Biochemist: The target is a PIN domain nuclease from Treponema, with this sequence: MVYADTNILIRFIVKDNMEMALAAKSAILSGEMFVSTEVFAEVTYVLHKVYGIERGRISQILSLLLDLVATNDSDVMRHAFSYYAQTKLDFVDCILAAQHTVNGVEIISFDKRLTNFIHRMDS

The starting design is a 77-residue minibinder: SIKEDLEKQKKLYEKFKKALKEGDSKKMQEALKEMARLYKRSKSAHKLDTEEDKQMLRAIWDLLSTAIMLYIAYILQ

Computed backbone of the complex, before any changes:
Amino acid sequence: MVYADTNILIRFIVKDNMEMALAAKSAILSGEMFVSTEVFAEVTYVLHKVYGIERGRISQILSLLLDLVATNDSDVMRHAFSYYAQTKLDFVDCILAAQHTVNGVEIISFDKRLTNFIHRMDS
Amino acid sequence: SIKEDLEKQKKLYEKFKKALKEGDSKKMQEALKEMARLYKRSKSAHKLDTEEDKQMLRAIWDLLSTAIMLYIAYILQ
């Protein structure tokens, strides 16, 4: 099991440096890559804020990667990416909403956009 | 058998390539999901006792990885 950092995924997706993109492909082809929730969150932020990629496209790409790599909570992450595509919530807030959906946990937040979204889902 | 799984993956890859030529993102995603499931099932279901079996599993993974790279290129264009 090999743990991936953010740059491995960025190089694989964006291919802005061909040598690094080929190295990232080789690492992923090992078939035993782990990507943490924290790394997925950073990748989401970088793709959106640094590379200007639309939220819907980020969701499509990263939801696909959930099928290729190991992660802590793939069901939670899949829901989080779906929410990310459909809302303007920060990705961390999408994870909180996904935790509520998948695991039934109560979410406490001062962010009205997040609490309103959760209330709409519960209706 | 793993040889049957490789043949199924090749067919799914052709389905993916057809969807790519047509620009049908939904069919591309469906094909990719099927390919990913096949890889995971194939990896867990076979003993991989020979080097040939291991090479066939690698080929199943290679087809999936190639399709994903093509899909990402499509989404980002």
């Amino acid at each position: 099991m090999v743990y991936a950092d953010t740059n491995i995924l960025i190089r694989f997706i964006v291919k802005d440096n061909m040598e690094m993109a080929l190295a990232a492909k080789s690492a992923i082809l090992s078939g035993e890559m782990f990507v943490s929730t924290e790394v997925f969150a950073e990748v989401t932020y970088v793709l959106h804020k640094v590379y200007g990629i639309e939220r819907g496209r980020i969701s499509q790409i990263l939801s696909l990667l959930l099928d290729l790599v190991a992660t802590n909570d793939s069901d939670v992450m899949r829901h989080a990416f779906s929410y990310y595509a459909q809302t303007k919530l920060d990705f961390v807030d999408c994870i909180l909403a996904a935790q509520h959906t998948v695991n039934g946990v109560e979410i406490i937040s001062f962010d009205k956009r997040l609490t309103n979204f959760i209330h709409r889902m519960d209706s | 058998s793993i040889k049957e799984d490789l043949e199924k993956q090749k067919k799914l890859y052709e389905k993916f390539k057809k969807a790519l030529k047509e620009g049908d993102s939904k069919k591309m995603q469906e094909a990719l999901k099927e390919m990913a499931r096949l890889y995971k099932r194939s990896k867990s279901a076979h003993k991989l006792d020979t080097e040939e079996d291991k090479q066939m599993l690698r080929a199943i993974w290679d087809l999936l990885s190639t399709a994903i790279m093509l899909y990402i290129a499509y989404i980002l264009q």

How does it sit on the target?

Structural biologist: The structures and binding effects here are all computed, and would need confirming by experiment. The binder's third helix lays W61, I68, M69, I72 and L76 along a largely hydrophobic target surface that includes F12, I13, L29, I61, L64 and L68. Its second helix runs alongside, with A36 and K40 against target D67. Each trial is compared with the best design so far, the reference, beginning with this one.

Biochemist: What is the net effect of D62L/I72K on binding?

Structural biologist: A predicted net loss. Binder D62 only grazes target L29, whereas binder I72 nestles among target F12, I13 and I61. The variant cannot be placed reliably. Putting a charged lysine in that greasy patch is the likelier problem, though the mutations come together.

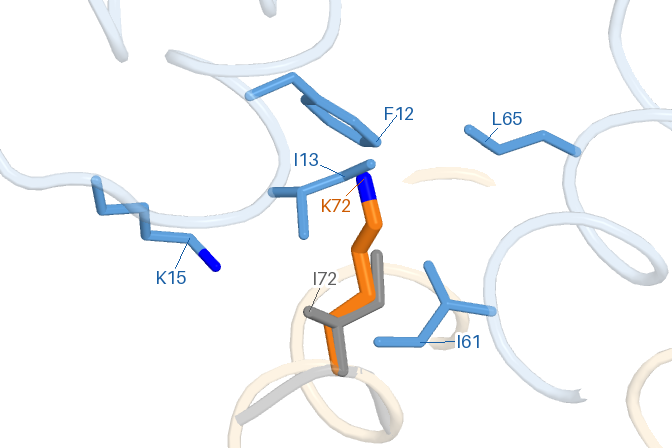
I72K near target F12, I13, K15, I61 and L65, with the variant laid onto the earlier pose, the old side chain gray, the new one orange and target residues blue. Only one of the repeated predictions is pictured each time, with dashes for its possible hydrogen bonds; only those that persist from model to model count as bonds in the text.

Biochemist: What does Q29T/L76D do to the strength of the complex?

Structural biologist: It is predicted to weaken it. Binder Q29 hardly reaches target Q60, but binder L76 rests against target I13, I53 and I61. No dependable pose emerges for the variant, plausibly because a short, charged aspartate is a poor partner for those isoleucines.

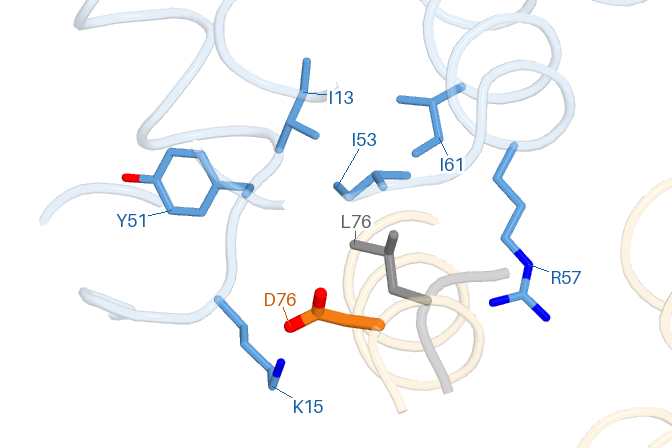
L76D with target residues including I13, I53 and I61.

Biochemist: Would R58W/I68E be a step backward?

Structural biologist: Yes, predicted binding worsens. Binder R58 has no consistent partner, while binder I68 lies against target F12, L64 and L68. The variant's placement is uncertain, but burying a glutamate there would mean stripping water from its charge, which could explain the loss.

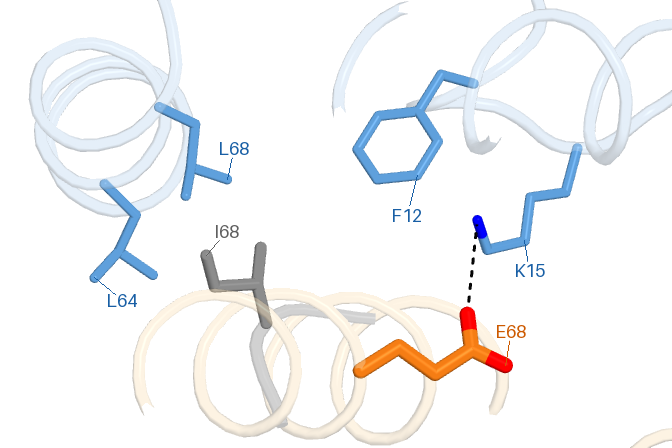
I68E with target F12, K15, L64 and L68.

Biochemist: Does S42P/Q77L lose or gain affinity?

Structural biologist: Neither, as predicted, so the starting design remains the reference. Binder position 42 makes no lasting contact either way. At the binder's tip, Q77 brushes target R57, and L77 hydrogen-bonds to it through the backbone, an interaction that needs no particular side chain.

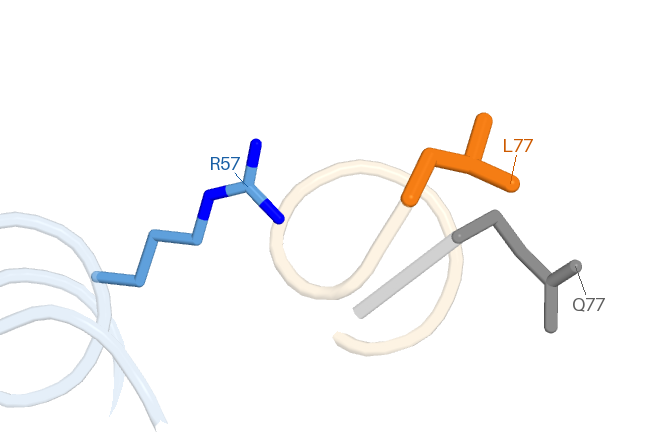
Q77L beside target R57.

Biochemist: What is the net effect of L32Y/I72V?

Structural biologist: No net effect on binding is predicted. The binder's new Y32 leans on target L64 as the leucine does. Its smaller V72 trades target F12, I13 and I61 for L64. Both positions keep nonpolar contact, which may be why the pair is tolerated.

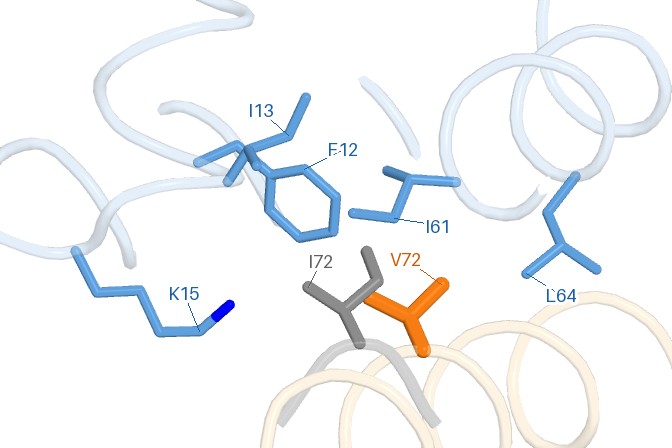
I72V with target F12, I13, K15, I61 and L64.

Biochemist: What does R37E/A73D do to the strength of the complex?

Structural biologist: It strengthens it greatly in the prediction, and this variant becomes the reference. Binder position 37 has no regular target contact before or after. Binder A73 has none either, and D73 only just reaches target K15. Elsewhere, binder M69 gains target I28 and L29, while binder I72 loses target I13 and I61. Added negative charge may suit the target's nearby lysines, but the contacts do not explain so large a gain.

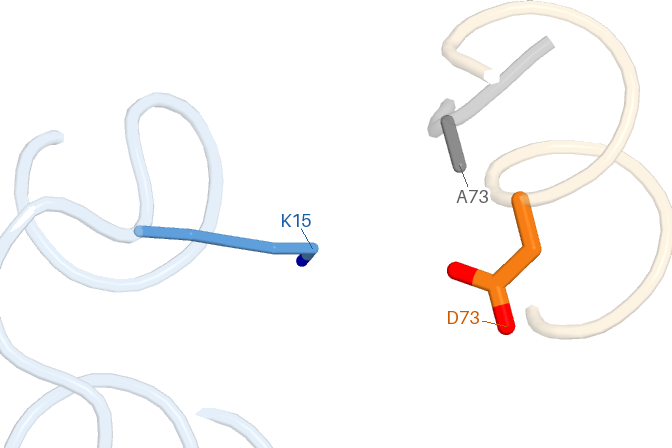
A73D beside target K15.

Biochemist: Would L32F/Y71R be a step backward?

Structural biologist: Yes, computed binding worsens. Binder F32 meets target L64 more fully than the leucine does. Binder R71 also touches target L64, but lacks the tyrosine's hydrogen bond to target Q60. Losing that bond and bringing a charge beside a leucine may both contribute.

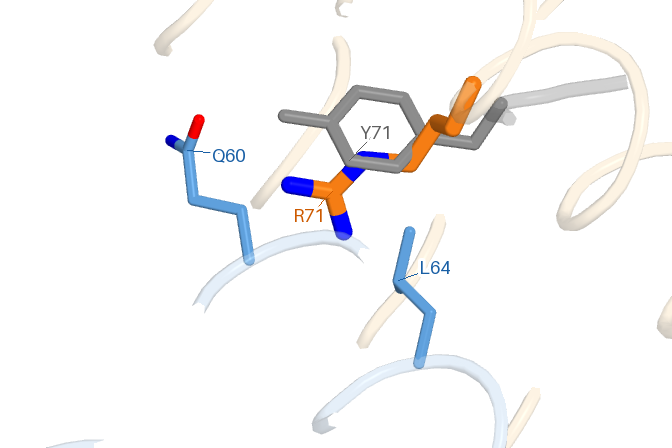
Y71R with target Q60 and L64.

Biochemist: Does I68W/Y71L lose or gain affinity against the reference?

Structural biologist: It loses a great deal of predicted affinity. Binder I68 contacts target L64 and L68; tryptophan adds target F12 and L65, but the binder shifts. Binder L71 cannot make the tyrosine's hydrogen bond to target Q60. The bulky ring may be displacing the helix, so touching more residues need not mean fitting better.

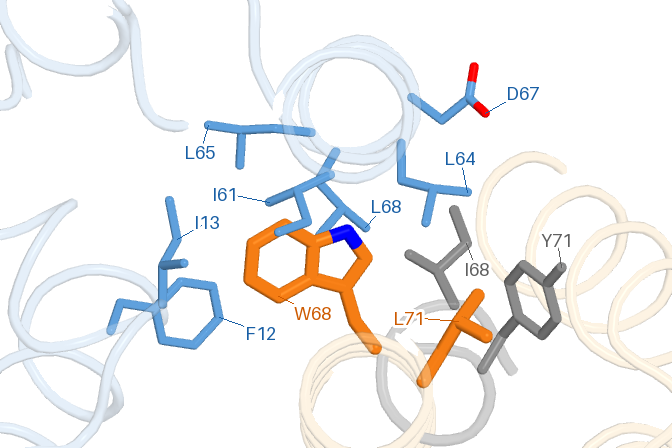
I68W/Y71L with target residues including F12, L64, L65 and L68.

Biochemist: What is the net effect of I72V/I75L?

Structural biologist: A large net loss in predicted binding, which the contacts hardly explain. Binder V72 keeps target F12 and L64, and binder L75 keeps target Q60 and the backbone bond to target R57. Binder Y71 does lose its hydrogen bond to Q60. Since I72V is tolerated alongside L32Y, suspicion falls on I75L, but that comparison uses a different reference.

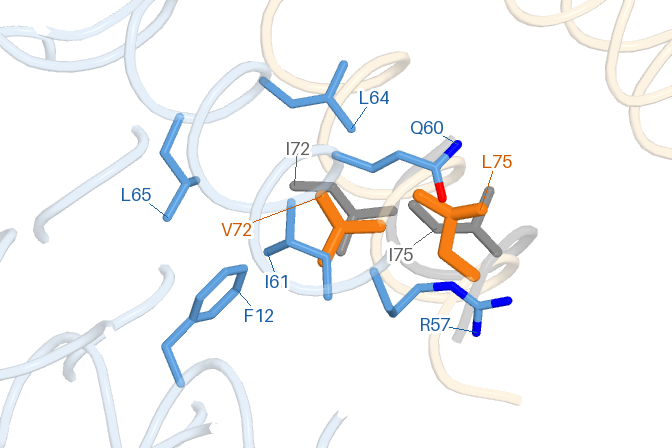
I72V/I75L with target F12, R57, Q60, I61, L64 and L65.

Biochemist: What does K40N/I68Y do to the complex?

Structural biologist: It weakens the modelled complex. The binder's N40 removes a positive charge near target R78, which in principle should help. Its Y68 adds contact with target F12 and L65 and bonds to the backbone of target I61. But the pose moves, and binder M69 leaves target I28 and L29. Again, an aromatic ring may be too large here.

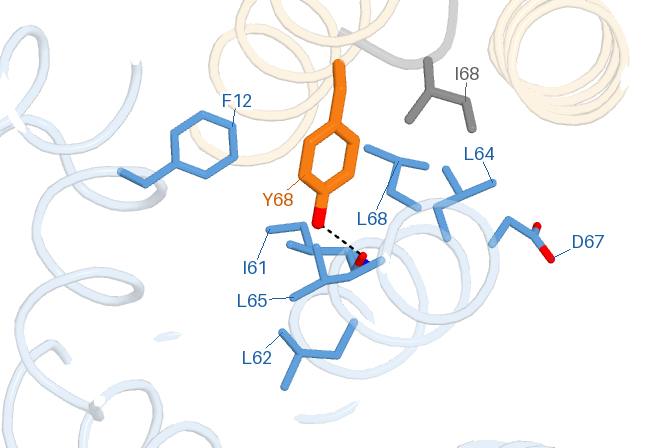
I68Y with target residues including F12, I61, L64, L65 and L68.

Biochemist: Would A36E/I68Q set the binder back?

Structural biologist: Yes, predicted binding worsens sharply. Binder A36 sits against target D67, so glutamate brings like charges together. Binder Q68 keeps target L68 but loses target L64, and puts a polar amide on a nonpolar surface. Either change could be costly.

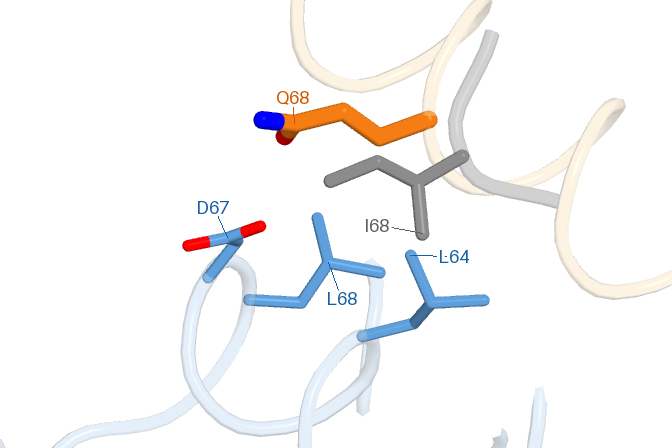
I68Q with target L64, D67 and L68.

Biochemist: Does S65L/M69I gain affinity or lose it?

Structural biologist: It is expected to lose affinity. Binder S65 skims target L29 and L68, and leucine engages both, plus target F12. However, binder I69 keeps only target F12 and K25, giving up the methionine's contacts with I28 and L29. The branched isoleucine may lack the reach, or the leucine may crowd its neighbours.

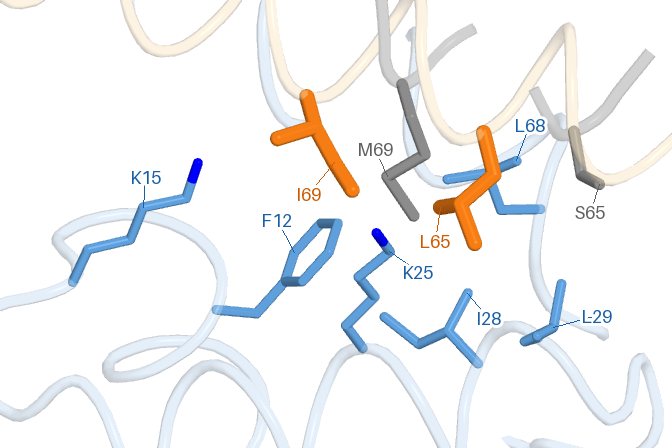
S65L/M69I with target F12, K15, K25, I28, L29 and L68.

Biochemist: What is the net effect of Y39R/S65A?

Structural biologist: A predicted net gain, and both mutations join R37E/A73D in the reference. Binder Y39 has no stable contact, and R39 only grazes target D67. Binder A65 settles against target K25 and L68, where serine makes just glancing contacts. Salt bridges appear from binder K43 to target E32 and from binder D62 to target K25. A small nonpolar residue may seat the helix better, though the arginine could share the credit.

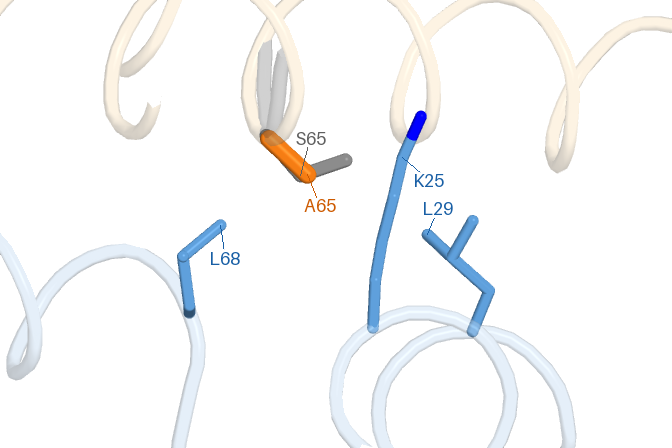
S65A with target K25, L29 and L68, the old binder laid onto the new pose.

Biochemist: What does W61F/D73A do to the strength of the complex?

Structural biologist: Nothing notable in the prediction, so the reference stands. Binder F61 covers target I28, L29 and L68 just as tryptophan does. Binder D73 by now forms a salt bridge with target K15, which alanine gives up. That bridge therefore looks dispensable here, a caution against crediting the earlier gain to A73D alone.

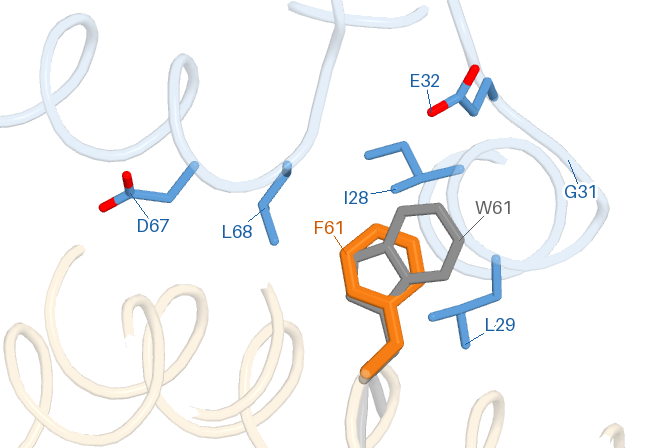
W61F with target residues including I28, L29 and L68.

Biochemist: Would I68L/Y71Q be a step backward?

Structural biologist: Yes, a large one for predicted binding. The binder's new leucine retains target L64 and L68 and adds F12, and its Q71 still meets target L64. Farther along, binder W61 loses target I28 and L68. The isoleucine's exact shape may matter, or glutamine may cover a leucine less well than an aromatic ring does; this trial cannot separate them.

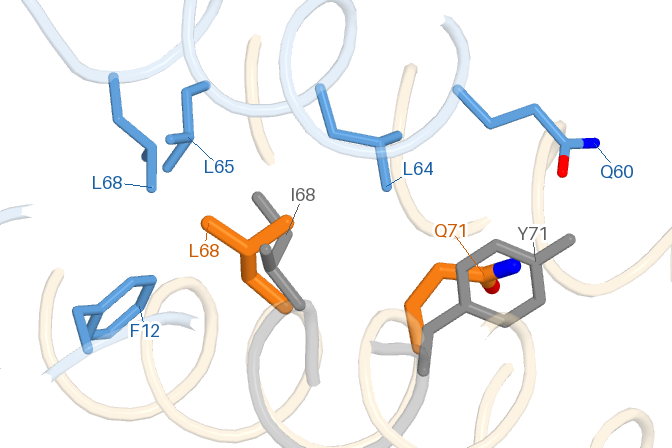
I68L/Y71Q with target F12, Q60, L64, L65 and L68.

Biochemist: Does A65R/I75Q lose or gain affinity?

Structural biologist: It loses computed affinity. Binder R65 leaves target K25 and bonds to the backbone of target L29. Binder Q75 swaps nonpolar contact with target Q60 and I61 for a hydrogen bond to Q60. The binder shifts, and its K43 loses the bridge to target E32. The new bonds apparently fail to repay the disturbed fit.

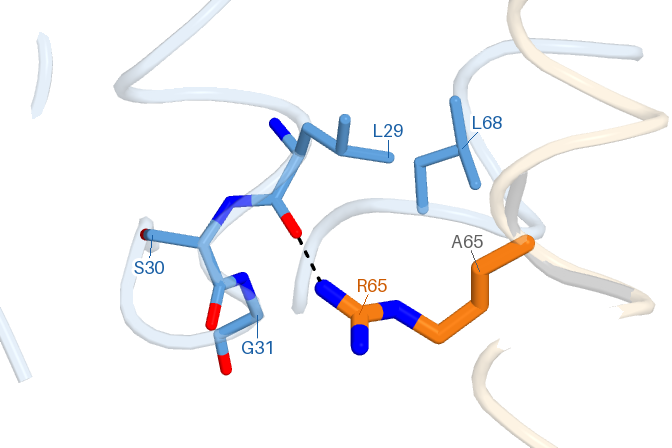
A65R with target L29, S30, G31 and L68, the old binder laid onto the new pose.

Biochemist: What is the net effect of T66I/M69F?

Structural biologist: A net loss in modelled binding. Binder T66 hydrogen-bonds to target K25, which isoleucine's side chain cannot do. Binder F69 gains target I28, L29 and L68, but loses the methionine's contacts with target A21 and K15, including a backbone bond to K15. Extra hydrophobic contact seems a poor trade for these polar links.

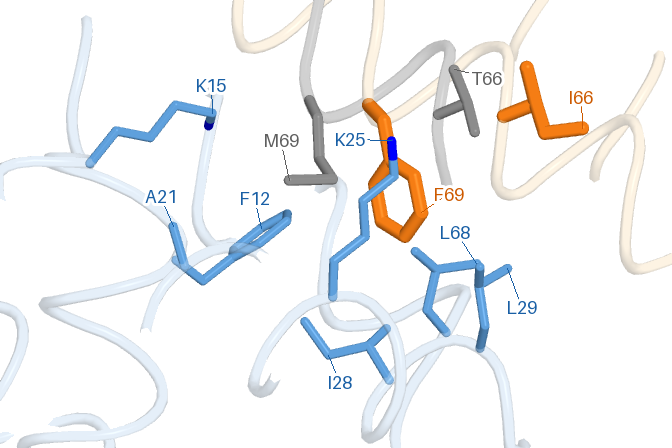
T66I/M69F with target F12, K15, A21, K25, I28, L29 and L68.

Biochemist: What does A36L/L64F do to the complex?

Structural biologist: Its predicted strength stays about the same, and neither mutation is kept. Binder L36 touches target D67 as alanine does. Binder F64 retains target L68 and adds D67, while the bridge from binder K43 to target E32 disappears. This edge seems to have room for uncharged bulk without rewarding it.

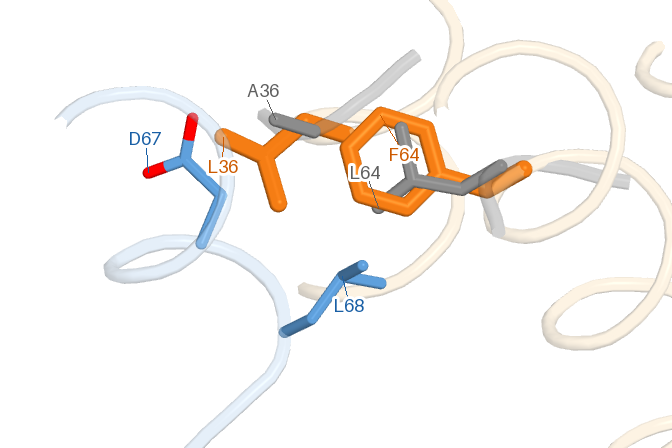
A36L/L64F with target D67 and L68.

Biochemist: Would K17M/W61L be a step backward?

Structural biologist: No, a predicted step forward, making this the reference. Binder position 17, in the first helix, has no persistent target contact in either form. Binder L61 keeps target L29 but drops the tryptophan's contacts with target I28 and L68, and binder R58 gains a hydrogen bond to the backbone of L29. The smaller side chain may make room for that bond, though an indirect effect of K17M is also possible.

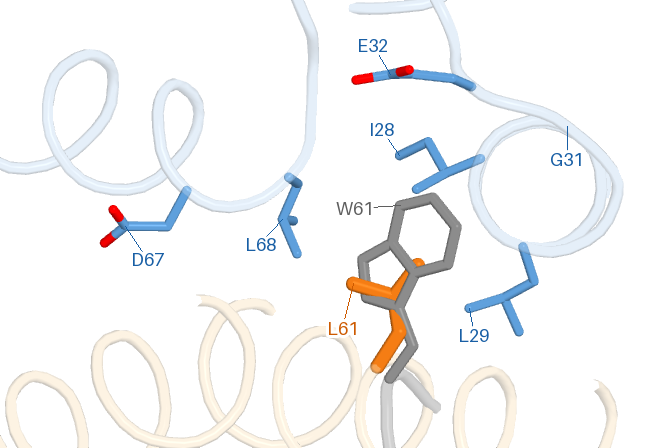
W61L with target residues including I28, L29 and L68.

Biochemist: Which design comes out best overall?

Structural biologist: The one carrying K17M/R37E/Y39R/W61L/S65A/A73D. It is predicted to bind far better than the start, and its interface is modelled with confidence. Its sequence is: SIKEDLEKQKKLYEKFMKALKEGDSKKMQEALKEMAELRKRSKSAHKLDTEEDKQMLRAILDLLATAIMLYIDYILQ

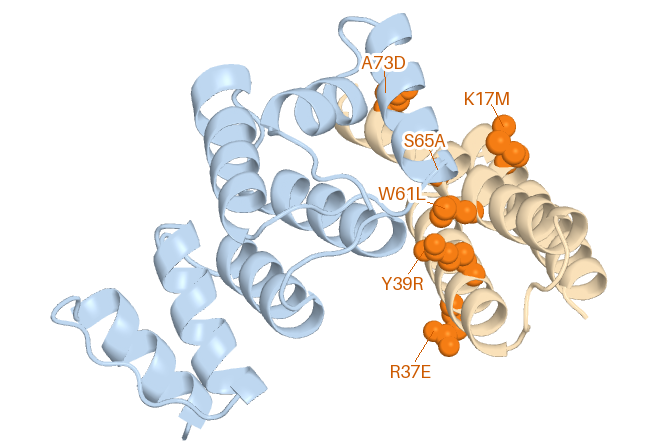
The whole final complex, with the target pale blue, the binder pale orange and side chains that differ from the start as orange spheres.

Biochemist: So what does this target want from a binder?

Structural biologist: The predictions favor a third helix with a hydrophobic face of moderate bulk, although paired mutations make each position's role an inference. At its centre, binder I68 meets target L64 and L68, flanked by a small alanine at binder position 65 and a flexible methionine at 69, against target F12 and K25. Binder Y71 covers target L64 and hydrogen-bonds to target Q60. Binder I72, I75 and L76 supply aliphatic side chains around target I61, and at the other end leucine suffices at binder position 61, against target L29.

Around that face, the favored design offers complementary polar groups: binder D62 and T66 for target K25, binder K43 for target E32, and binder R58 for the backbone of target L29. The bridge from binder D73 to target K15 seems optional.

The predictions argue against charges at binder positions 68, 72 and 76, an acid at 36 facing target D67, aromatic or polar residues at 68, and large ones at 65. Every variant replacing binder I68, M69, Y71 or I75 also fares worse, so even conservative swaps there deserve caution.